# Substitutions in an antibody Fv directed at a DUF3343 domain-containing protein

The target, a DUF3343 domain-containing protein from Eubacteriales, was represented by this sequence, possibly a single domain: MEYLATFHTHMGAINYNRYLKKIGVRAEILPVPRKYSSNCGIAVKFCTEQDIQTIINEDMEKVFLLIDGEERLIYQNEQ

The starting binder was an antibody Fv: VH: EVKLVESGGGLVQPGGSLTLSCATSGFTSDYSYNYWVRQTPEKRLEWVAYINSYGGRKYYSDAVKGRFTISRDNAKNTLFLQMSRLKSEDTAVYYCARINLNGKTYWGQGTSVTVSS VL: DVVMTQTPLSLPVSLGDQASISCRSSQSVNKYFPSQYAHWYLQKPGQSPKLLIYKTSKRFSGVPDRFSGSGSGTDFTLKISRVEAEDLGVYFCSQISPGGIWTFGGGTKLEIK

Computed backbone of the complex, before any changes:
């Protein structure tokens, strides 16, 4: 499955991308698409078959599931 | 208003079958997990089975694997637990519960299942 | 599986007392994500469990501010600053680990001395 995560800070995005690469998950940093509200201008796109519950962290703002040409909000972090 | 209502509990003989239902309403489209959780006569809470929102993936605890089937009818917003080959150890109050990725959790009122000769 | 160990099993109090309940997880869920969350429920007599605290420290809607949750690593605490009669019942902690395995503490019965 393919996901897009937005973050509260640039460092949050950088650290998450580093973590995903460390665990062998294919990931890329990209500019936040215009249609998403975000506190920082970068996001992480990644693809995994792991249960999303195992890879959500405190630095995330939102997570979208990218499926069949749709973007579905599946997580909005409550601060 | 978020609501979960279980039904279908009762007295059943060992080896028997029973289907529990959970009617749900008032939920947003957030990604969540639908669980059956049981409370034993000793008052311990144990997860039984769950189904996720989008994938339809079904997971079972070892105690019930191969005997119970969780399912969902999205058109009717109803969660089911089909129980077969019931044992005395399955005697419990069965709750349906819904929990999202932030840990917000909603419980039904529970339905009682007694497995006894 | 992650085991949630809850203490004490029984907590007799007088109304107006402070109460504190401890919950410890047997292991961290993910060593690369040091955050682990505990969720807390109250089961009043004759009722189903109800959410009090989620994500370790967040009060659910309608929960009085005399309830507070805290914790880090594997150690989690629920505090009630002044116990009222409506707070009596059994408190459970829980966590969900990878694979969606939901485990609960053994419960703490809050009761009047």
């Amino acid at each position: 499955m393919e996901y897009l995560a937005t973050f509260h800070t640039h460092m949050g995005a950088i650290n998450y991308n580093r973590y995903l690469k460390k665990i062998g998950v294919r990931a890329e940093i990209l500019p936040v698409p215009r249609k998403y509200s975000s506190n920082c201008g970068i996001a992480v796109k990644f693809c995994t078959e792991q249960d999303i519950q195992t890879i959500i962290n405190e630095d995330m703002e939102k997570v979208f599931l990218l499926i069949d040409g749709e973007e579905r909000l599946i997580y909005q972090n409550e601060q | 208003e978020v609501k979960l209502v279980e039904s279908g509990g009762g007295l059943v003989q060992p080896g028997g079958s029973l289907t529990l239902s959970c009617a749900t309403s008032g939920f947003t489209s957030d990604y969540s997990y639908n669980y059956w959780v049981r409370q034993t006569p000793e008052k311990r809470l144990e997860w039984v089975a769950y189904i996720n929102s989008y994938g339809g993936r079904k997971y079972y605890s070892d105690a019930v694997k191969g005997r119970f089937t969780i399912s969902r009818d999205n058109a009717k917003n109803t969660l089911f637990l089909q129980m077969s080959r019931l044992k005395s150890e399955d005697t419990a109050v069965y709750y349906c519960a819904r929990i999202n990725l932030n840990g917000k959790t909603y419980w039904g009122q529970g339905t009682s299942v007694t497995v006894s000769s | 599986d992650v085991v949630m160990t809850q203490t004490p099993l029984s907590l007799p109090v007088s109304l107006g007392d402070q109460a504190s309940i401890s919950c410890r997880s047997s292991q961290s869920v993910n060593k690369y994500f040091p955050s682990q969350y505990a969720h807390w429920y109250l089961q009043k007599p004759g009722q189903s469990p109800k959410l009090l605290i989620y994500k370790t420290s967040k009060r659910f809607s309608g929960v009085p501010d005399r309830f507070s949750g805290s914790g880090s690593g594997t150690d989690f605490t629920l505090k009630i600053s002044r116990v009222e009669a409506e707070d009596l019942g059994v408190y459970f902690c829980s966590q969900i680990s990878p694979g969606g395995i939901w485990t609960f503490g053994g419960g703490t019965k809050l009761e009047i001395k």

Binder residues are prefixed HC (heavy chain) or LC (light chain) and numbered sequentially along each chain. Unprefixed residues belong to the target.

The site combined strand residues, including Tyr3, Arg72, Ile74 and Tyr75, with the helical Tyr19 and loop segments around Glu49 to Asp59 and Glu78. It therefore offered hydrophobic side chains interspersed with acidic ones. All structures were computed, and every statement about binding rests on a predicted interface, not on a measurement. Each variant was built from and compared with the best design so far, termed the parent.

## HC Y54F and LC Y54E

The variant combining HC Y54F with LC Y54E came out behind in the prediction. HC Tyr54 had rested against Arg72 and Ile74, while the framework residue LC Tyr54 had hydrogen-bonded to Glu78. The variant could not be placed reliably, so repulsion between the new glutamate and Glu78 remained a conjecture.

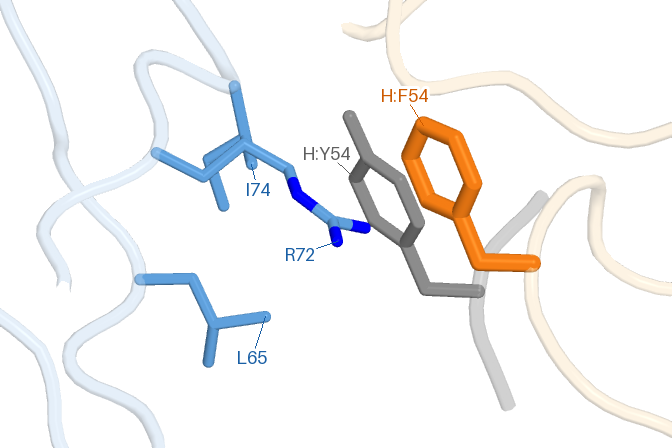
HC Y54F near Leu65, Arg72 and Ile74, with the old side chain gray, the new one orange and target residues blue. Throughout, dashed lines are the polar contacts of just the one model drawn; some don't hold up in repeat predictions, and the text doesn't count them.

## HC Y33F and LC S35N

Together, HC Y33F and LC S35N were predicted to be harmless, but the parent was retained. In CDR-H1, HC Phe33 still lay against Gln53, although it lacked the hydroxyl that had bonded to Asp51. In CDR-L1, LC Asn35 only grazed Glu58, against which the serine had packed. That hydroxyl bond to Asp51 thus appeared dispensable.

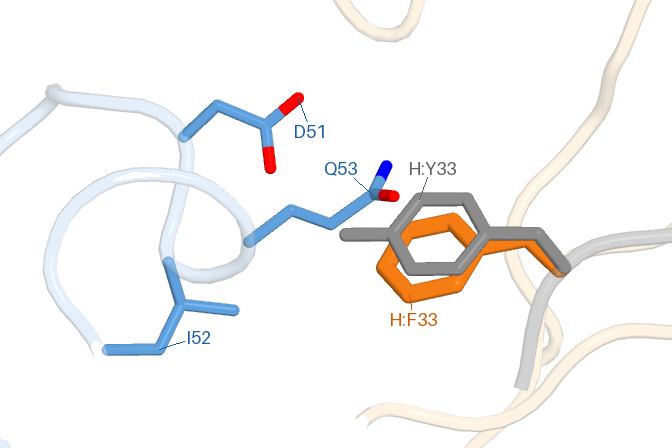
HC Y33F beside Asp51, Ile52 and Gln53.

## LC F33M and LC K55E

Predicted affinity was lower with LC F33M and LC K55E. LC Phe33 had spanned Tyr16, Tyr19, Ile55, Ile56 and Asn57, whereas methionine scarcely reached Ile56 and Asn57. In CDR-L2, hydrogen bonds from LC Lys55 to Tyr75, Asn77 and the Glu78 backbone gave way to a negative charge beside Glu78. Lost packing and repulsion were both plausible causes.

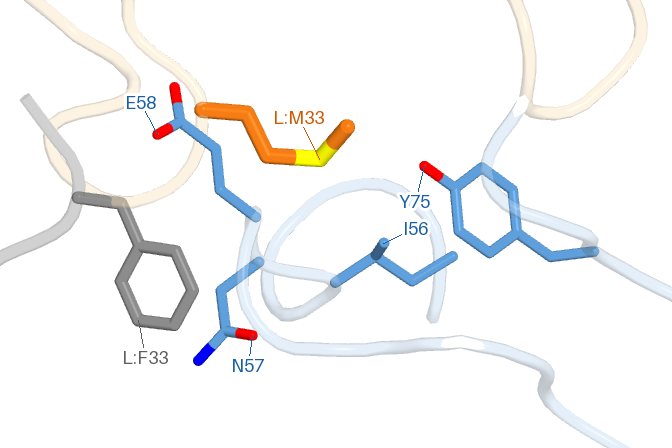
LC F33M near Ile56, Asn57 and Glu58, with the old binder superposed on the new pose.

## HC N102K and LC Y32R

HC N102K with LC Y32R gave a poorer predicted binder. In CDR-H3, HC Lys102 kept the contacts with Tyr75 and Gln76 and exchanged packing and a backbone bond at Glu78 for a salt bridge. However, LC Arg32 lost the tyrosine's packing against Tyr19 and Lys22, and LC Tyr54 no longer bonded to Glu78. The added charge pair apparently did not compensate.

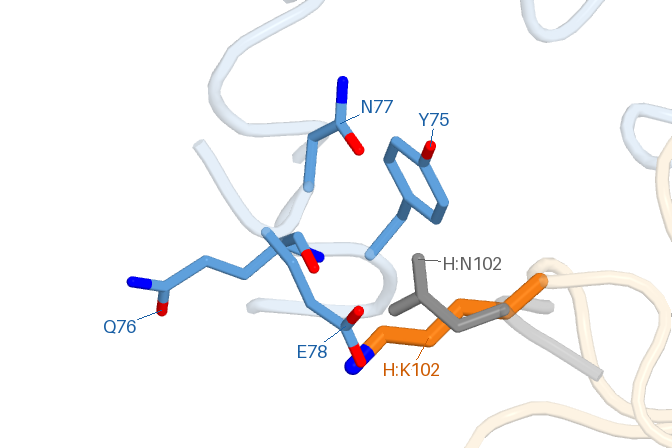
HC N102K alongside Tyr75, Gln76, Asn77 and Glu78.

## LC S35A and LC Y37P

The modelled interface deteriorated with LC S35A and LC Y37P. Both CDR-L1 positions lost touch with Glu58, the binder shifted, and LC Phe33 parted from Tyr19 and Asn57. Proline restricts the backbone and may have distorted the loop, although its effect was not isolated.

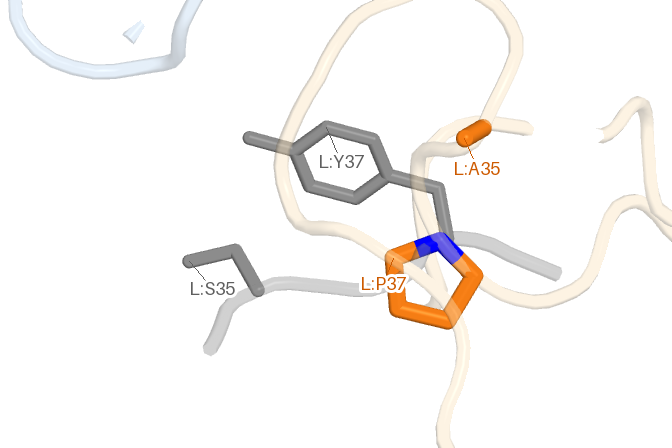
LC S35A and LC Y37P, with the old binder superposed on the new pose.

## HC R57N and LC Y32K

HC R57N with LC Y32K came out ahead in the prediction, and both were carried forward. LC Lys32 gave up the tyrosine's contacts with Tyr19 and Lys22 to lie against Glu58 and Asp59, forming a main-chain hydrogen bond with the former and a salt bridge with the latter. HC Asn57, in CDR-H2, lost only a marginal contact with Glu49. Charge complementarity with the acidic loop offered a likely explanation, though either substitution could have contributed.

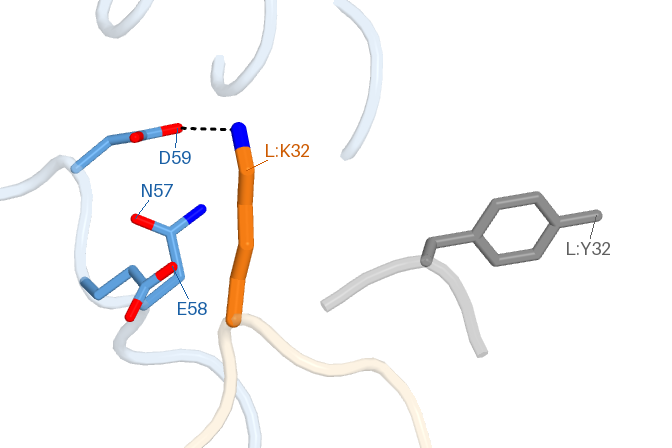
LC Y32K near Asn57, Glu58 and Asp59, with the old binder superposed on the new pose.

## HC L101V and LC P34F

The pairing of HC L101V and LC P34F was predicted to be very harmful. HC Leu101 had nestled among Ile52, Gln53, Ile56 and Tyr75, and LC Pro34 had met Ile56. No dependable pose emerged. Valine may have been too short to fill this largely hydrophobic patch, or phenylalanine too bulky beside it.

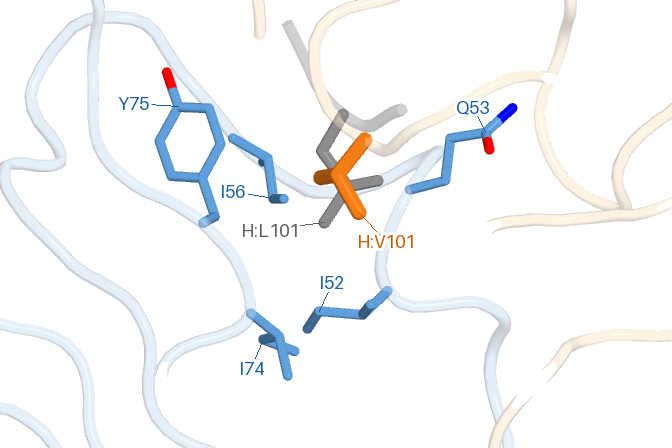
HC L101V among Ile52, Gln53, Ile56, Ile74 and Tyr75.

## HC Y31K and LC G100E

With HC Y31K and LC G100E, predicted affinity fell. HC Lys31 kept the tyrosine's contact with Ile74 but lost Ile52 and brought a positive charge near Arg72. In CDR-L3, LC Glu100 gained a hydrogen bond to Gln53, which glycine had only brushed, yet sat close to Asp51. Repulsion between like charges may have outweighed the gains.

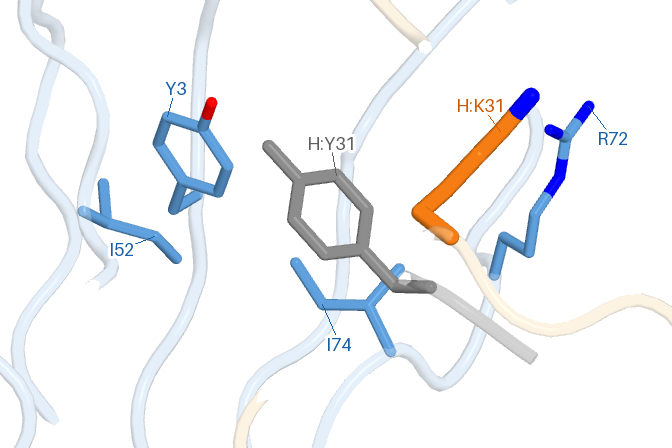
HC Y31K with Tyr3, Ile52, Arg72 and Ile74.

## LC K31P and LC S35A

The modelled interface improved with LC K31P and LC S35A, and this variant became the parent. LC Ala35 packed against Thr54, where serine had lacked a stable partner, and LC Pro31 gave up a faint contact with Glu58. HC Asn52 replaced HC Tyr33 in bonding to Asp51, and HC Asn57 reached the Glu49 backbone. Proline may have steadied CDR-L1. The result also suggested that LC S35A was not in itself responsible for the earlier setback with LC Y37P.

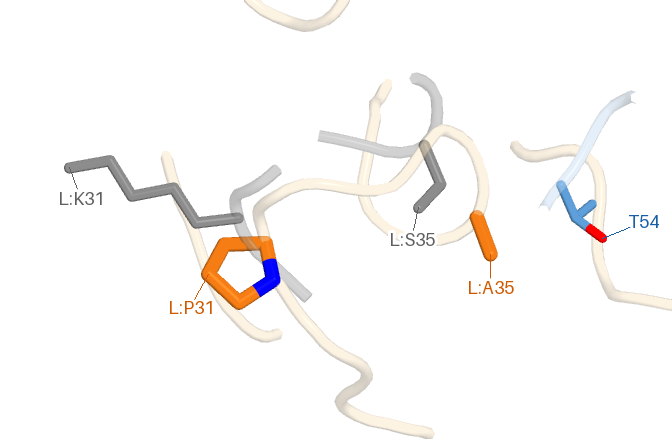
LC S35A and LC K31P, shown with Thr54.

## LC Y54F and LC I96L

LC Y54F and LC I96L produced a far poorer predicted binder. Without its hydroxyl, LC Phe54 lost the hydrogen bond to Glu78 and most of the packing there. LC Leu96 met Gln53 as isoleucine had, but HC Tyr35 lost its bond to that residue. Disruption at either Glu78 or Gln53 could have been responsible.

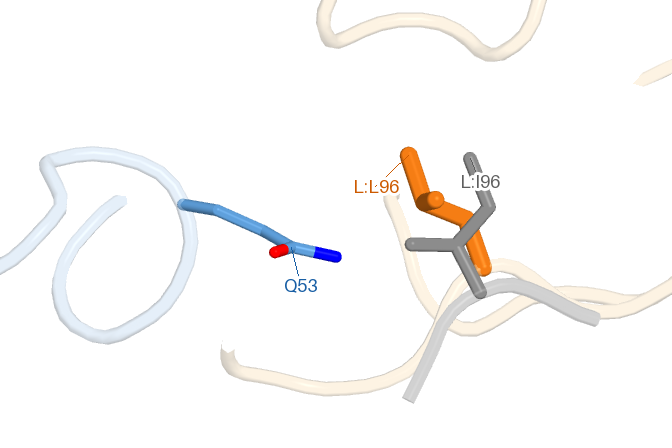
LC I96L beside Gln53, with the old binder superposed on the new pose.

## LC A35P and LC Y54F

Combining LC A35P with LC Y54F left predicted affinity much lower. LC Pro35 contacted Asn57 and Glu58 instead of Thr54, and LC Lys32 lost its bonds to Glu58 and Asp59. LC Phe54 again made little contact with Glu78. Its presence in both large declines implicated the missing hydroxyl, although LC Y54F was never tested alone.

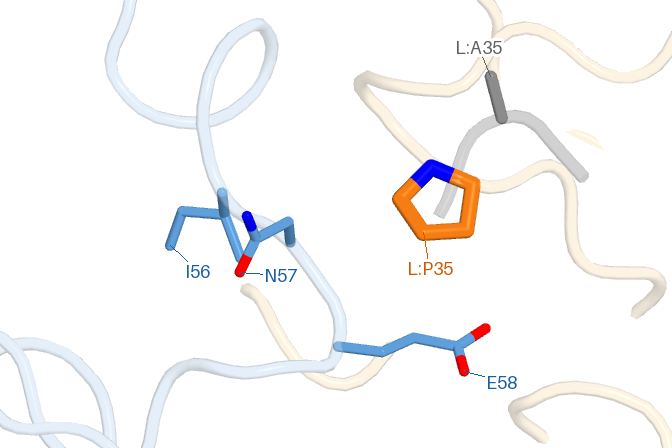
LC A35P near Ile56, Asn57 and Glu58, with the old binder superposed on the new pose.

## HC N102S and LC K55M

The variant bearing HC N102S and LC K55M fell far behind in the prediction. HC Asn102 had packed against Tyr75 and Glu78 and bonded to the Gln76 backbone, whereas the shorter serine merely skimmed Tyr75. LC Met55 lost the lysine's slight contact with Tyr75, along with its charge. Reduced reach and less positive charge near Glu78 may both have mattered.

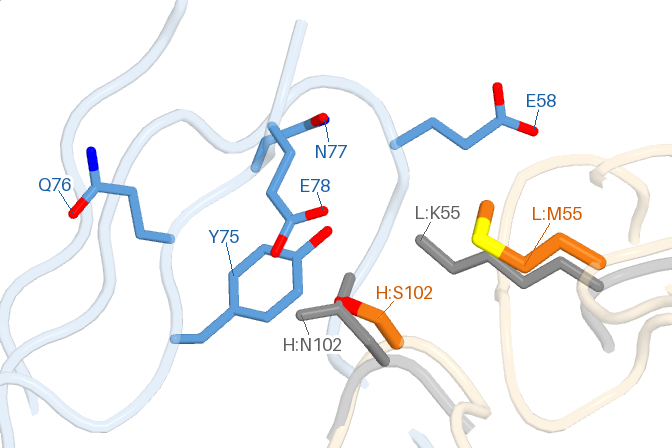
HC N102S and LC K55M with Glu58, Tyr75, Gln76 and Glu78.

## HC Y33H and HC Y35W

The CDR-H1 substitutions HC Y33H and HC Y35W were predicted to be harmful together. HC His33 bonded to Asp51 but lost the tyrosine's bond to the Ile52 backbone, and HC Trp35 did not preserve the bond to Gln53. HC Asn52 and HC Tyr59 also disengaged from Asp51, suggesting that the new rings fitted this polar stretch less well.

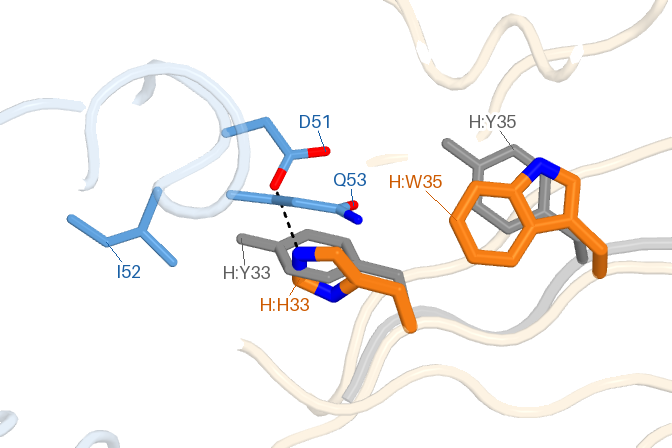
HC Y33H and HC Y35W beside Asp51, Ile52 and Gln53.

## HC G103M and LC Q36H

Predicted affinity was higher with HC G103M and LC Q36H, and both passed into the parent. Neither original residue had held a lasting target contact; HC Met103 now just reached Gln53, while LC His36 remained unengaged. Direct contacts therefore explained little. The benefit may have been indirect, since HC Tyr54 gained a hydrogen bond to Arg72 and LC Lys55 a salt bridge with Glu78.

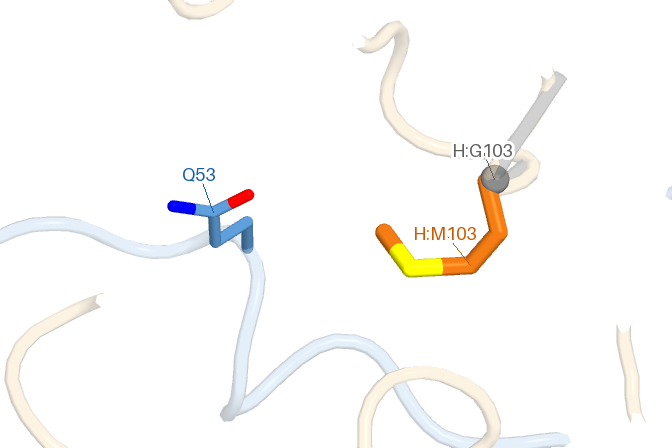
HC G103M near Gln53.

## HC Y54Q and LC F33I

After HC Y54Q and LC F33I, the modelled interface deteriorated. HC Gln54 retained the contact with Met1 but lost Leu65 and Arg72. LC Ile33 lay against Thr54 rather than Tyr19, Ile55 and Asn57. As with the earlier LC F33M, an aliphatic side chain seemed unable to cover the same surface as the ring.

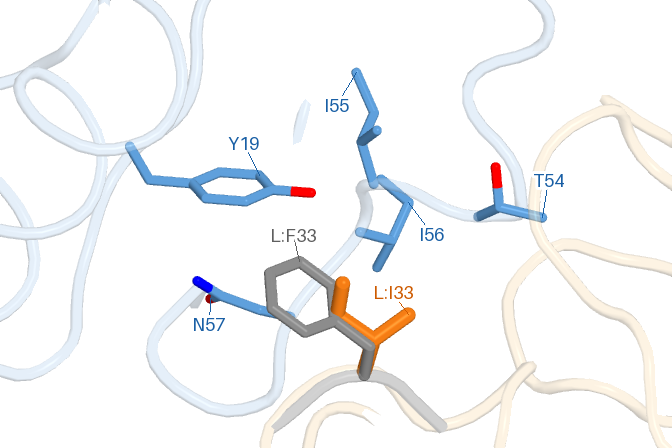
LC F33I with Tyr19, Thr54, Ile55 and Asn57.

## HC Y33I and LC K32R

HC Y33I with LC K32R came out behind in the prediction. HC Ile33 held on to Gln53 but lost Asp51 and the Ile52 backbone, and HC Tyr31 separated from Tyr3. LC Arg32 preserved the lysine's bonds to Glu58 and Asp59, though not its packing against Asp59. The contacts pointed mainly to the heavy chain, without excluding a cost from arginine.

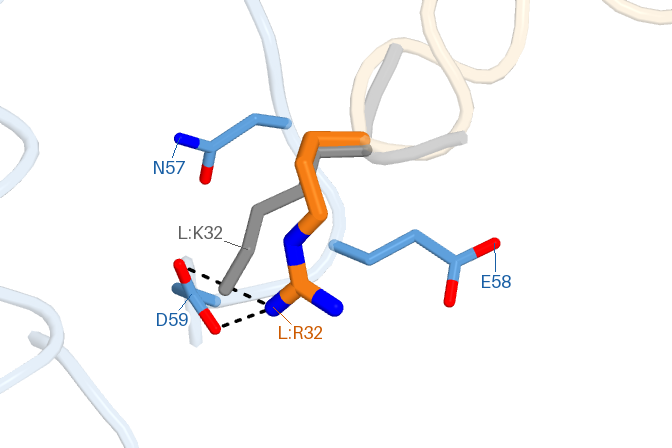
LC K32R beside Asn57, Glu58 and Asp59.

## HC Y31K and HC N57D

A much poorer predicted binder resulted from HC Y31K and HC N57D. HC Tyr31 had bonded to Tyr3 and rested against Tyr3, Ile52 and Ile74, whereas lysine kept only a glancing contact with Ile74. HC Asp57 lost the bond to the Glu49 backbone, perhaps because aspartate lacks the amide donor and is repelled by acidic neighbours.

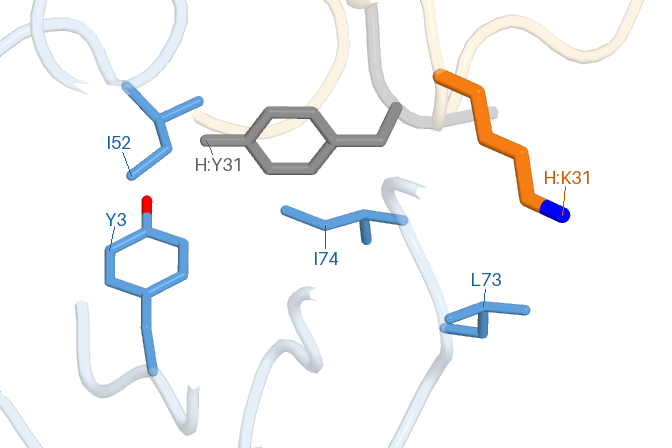
HC Y31K near Tyr3, Ile52, Leu73 and Ile74.

## LC Y37L and LC T56I

Predicted affinity was essentially unchanged by LC Y37L and LC T56I, and the parent was kept. LC Leu37 gave up the tyrosine's hydrogen bond and packing with Glu58, while LC position 56 engaged the target neither before nor after. The lost contacts were either dispensable or offset, possibly by LC His36 newly meeting Thr54.

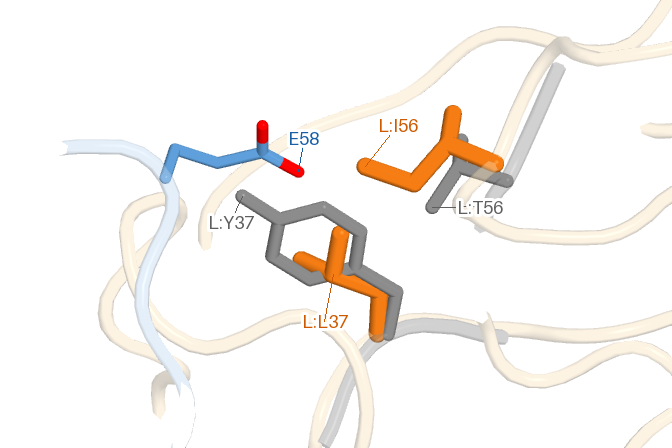
LC Y37L and LC T56I, shown with Glu58.

## The resulting design and the preferences of the site

The best design carried HC R57N and G103M with LC K31P, Y32K, S35A and Q36H. It was a far better predicted binder than the starting Fv, and its interface was modelled with confidence.

Its sequence was: VH: EVKLVESGGGLVQPGGSLTLSCATSGFTSDYSYNYWVRQTPEKRLEWVAYINSYGGNKYYSDAVKGRFTISRDNAKNTLFLQMSRLKSEDTAVYYCARINLNMKTYWGQGTSVTVSS VL: DVVMTQTPLSLPVSLGDQASISCRSSQSVNPKFPAHYAHWYLQKPGQSPKLLIYKTSKRFSGVPDRFSGSGSGTDFTLKISRVEAEDLGVYFCSQISPGGIWTFGGGTKLEIK

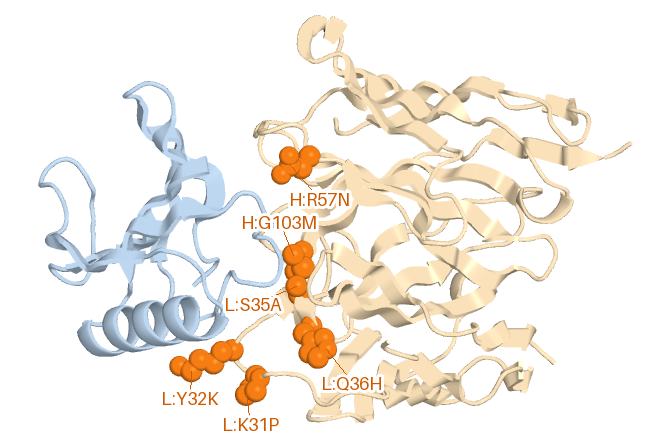
The final complex, with the target pale blue, the binder pale orange and side chains that differ from the start as orange spheres.

Because substitutions came in pairs, preferences at single positions remained inferences. On the hydrophobic surfaces, the predictions favored leucine at HC 101 against Ile52, Ile56, Ile74 and Tyr75, and phenylalanine at LC 33 against Tyr19 and Ile55. They favored tyrosine where packing and hydrogen bonding coincided: HC 31 at Tyr3, HC 54 at Leu65 and Arg72, and LC 54 at Glu78. Around Gln53, they favored tyrosine at HC 35 and a six-membered aromatic ring at HC 33.

Along the acidic loops, the predictions favored lysine at LC 32 for Asp59, and at LC 55 for Glu78, which also paired with the unvaried HC Lys104. Asparagines at HC 57 and HC 102 suited the exposed target backbone, and a small alanine at LC 35 suited Thr54. They disfavored variants that placed acids near Asp51 or Glu78, put lysine beside Arg72, shortened HC 101 or HC 102, or removed the LC Tyr54 hydroxyl. Proline in CDR-L1 depended on position, accompanying a predicted gain at LC 31 but predicted losses at LC 35 and LC 37.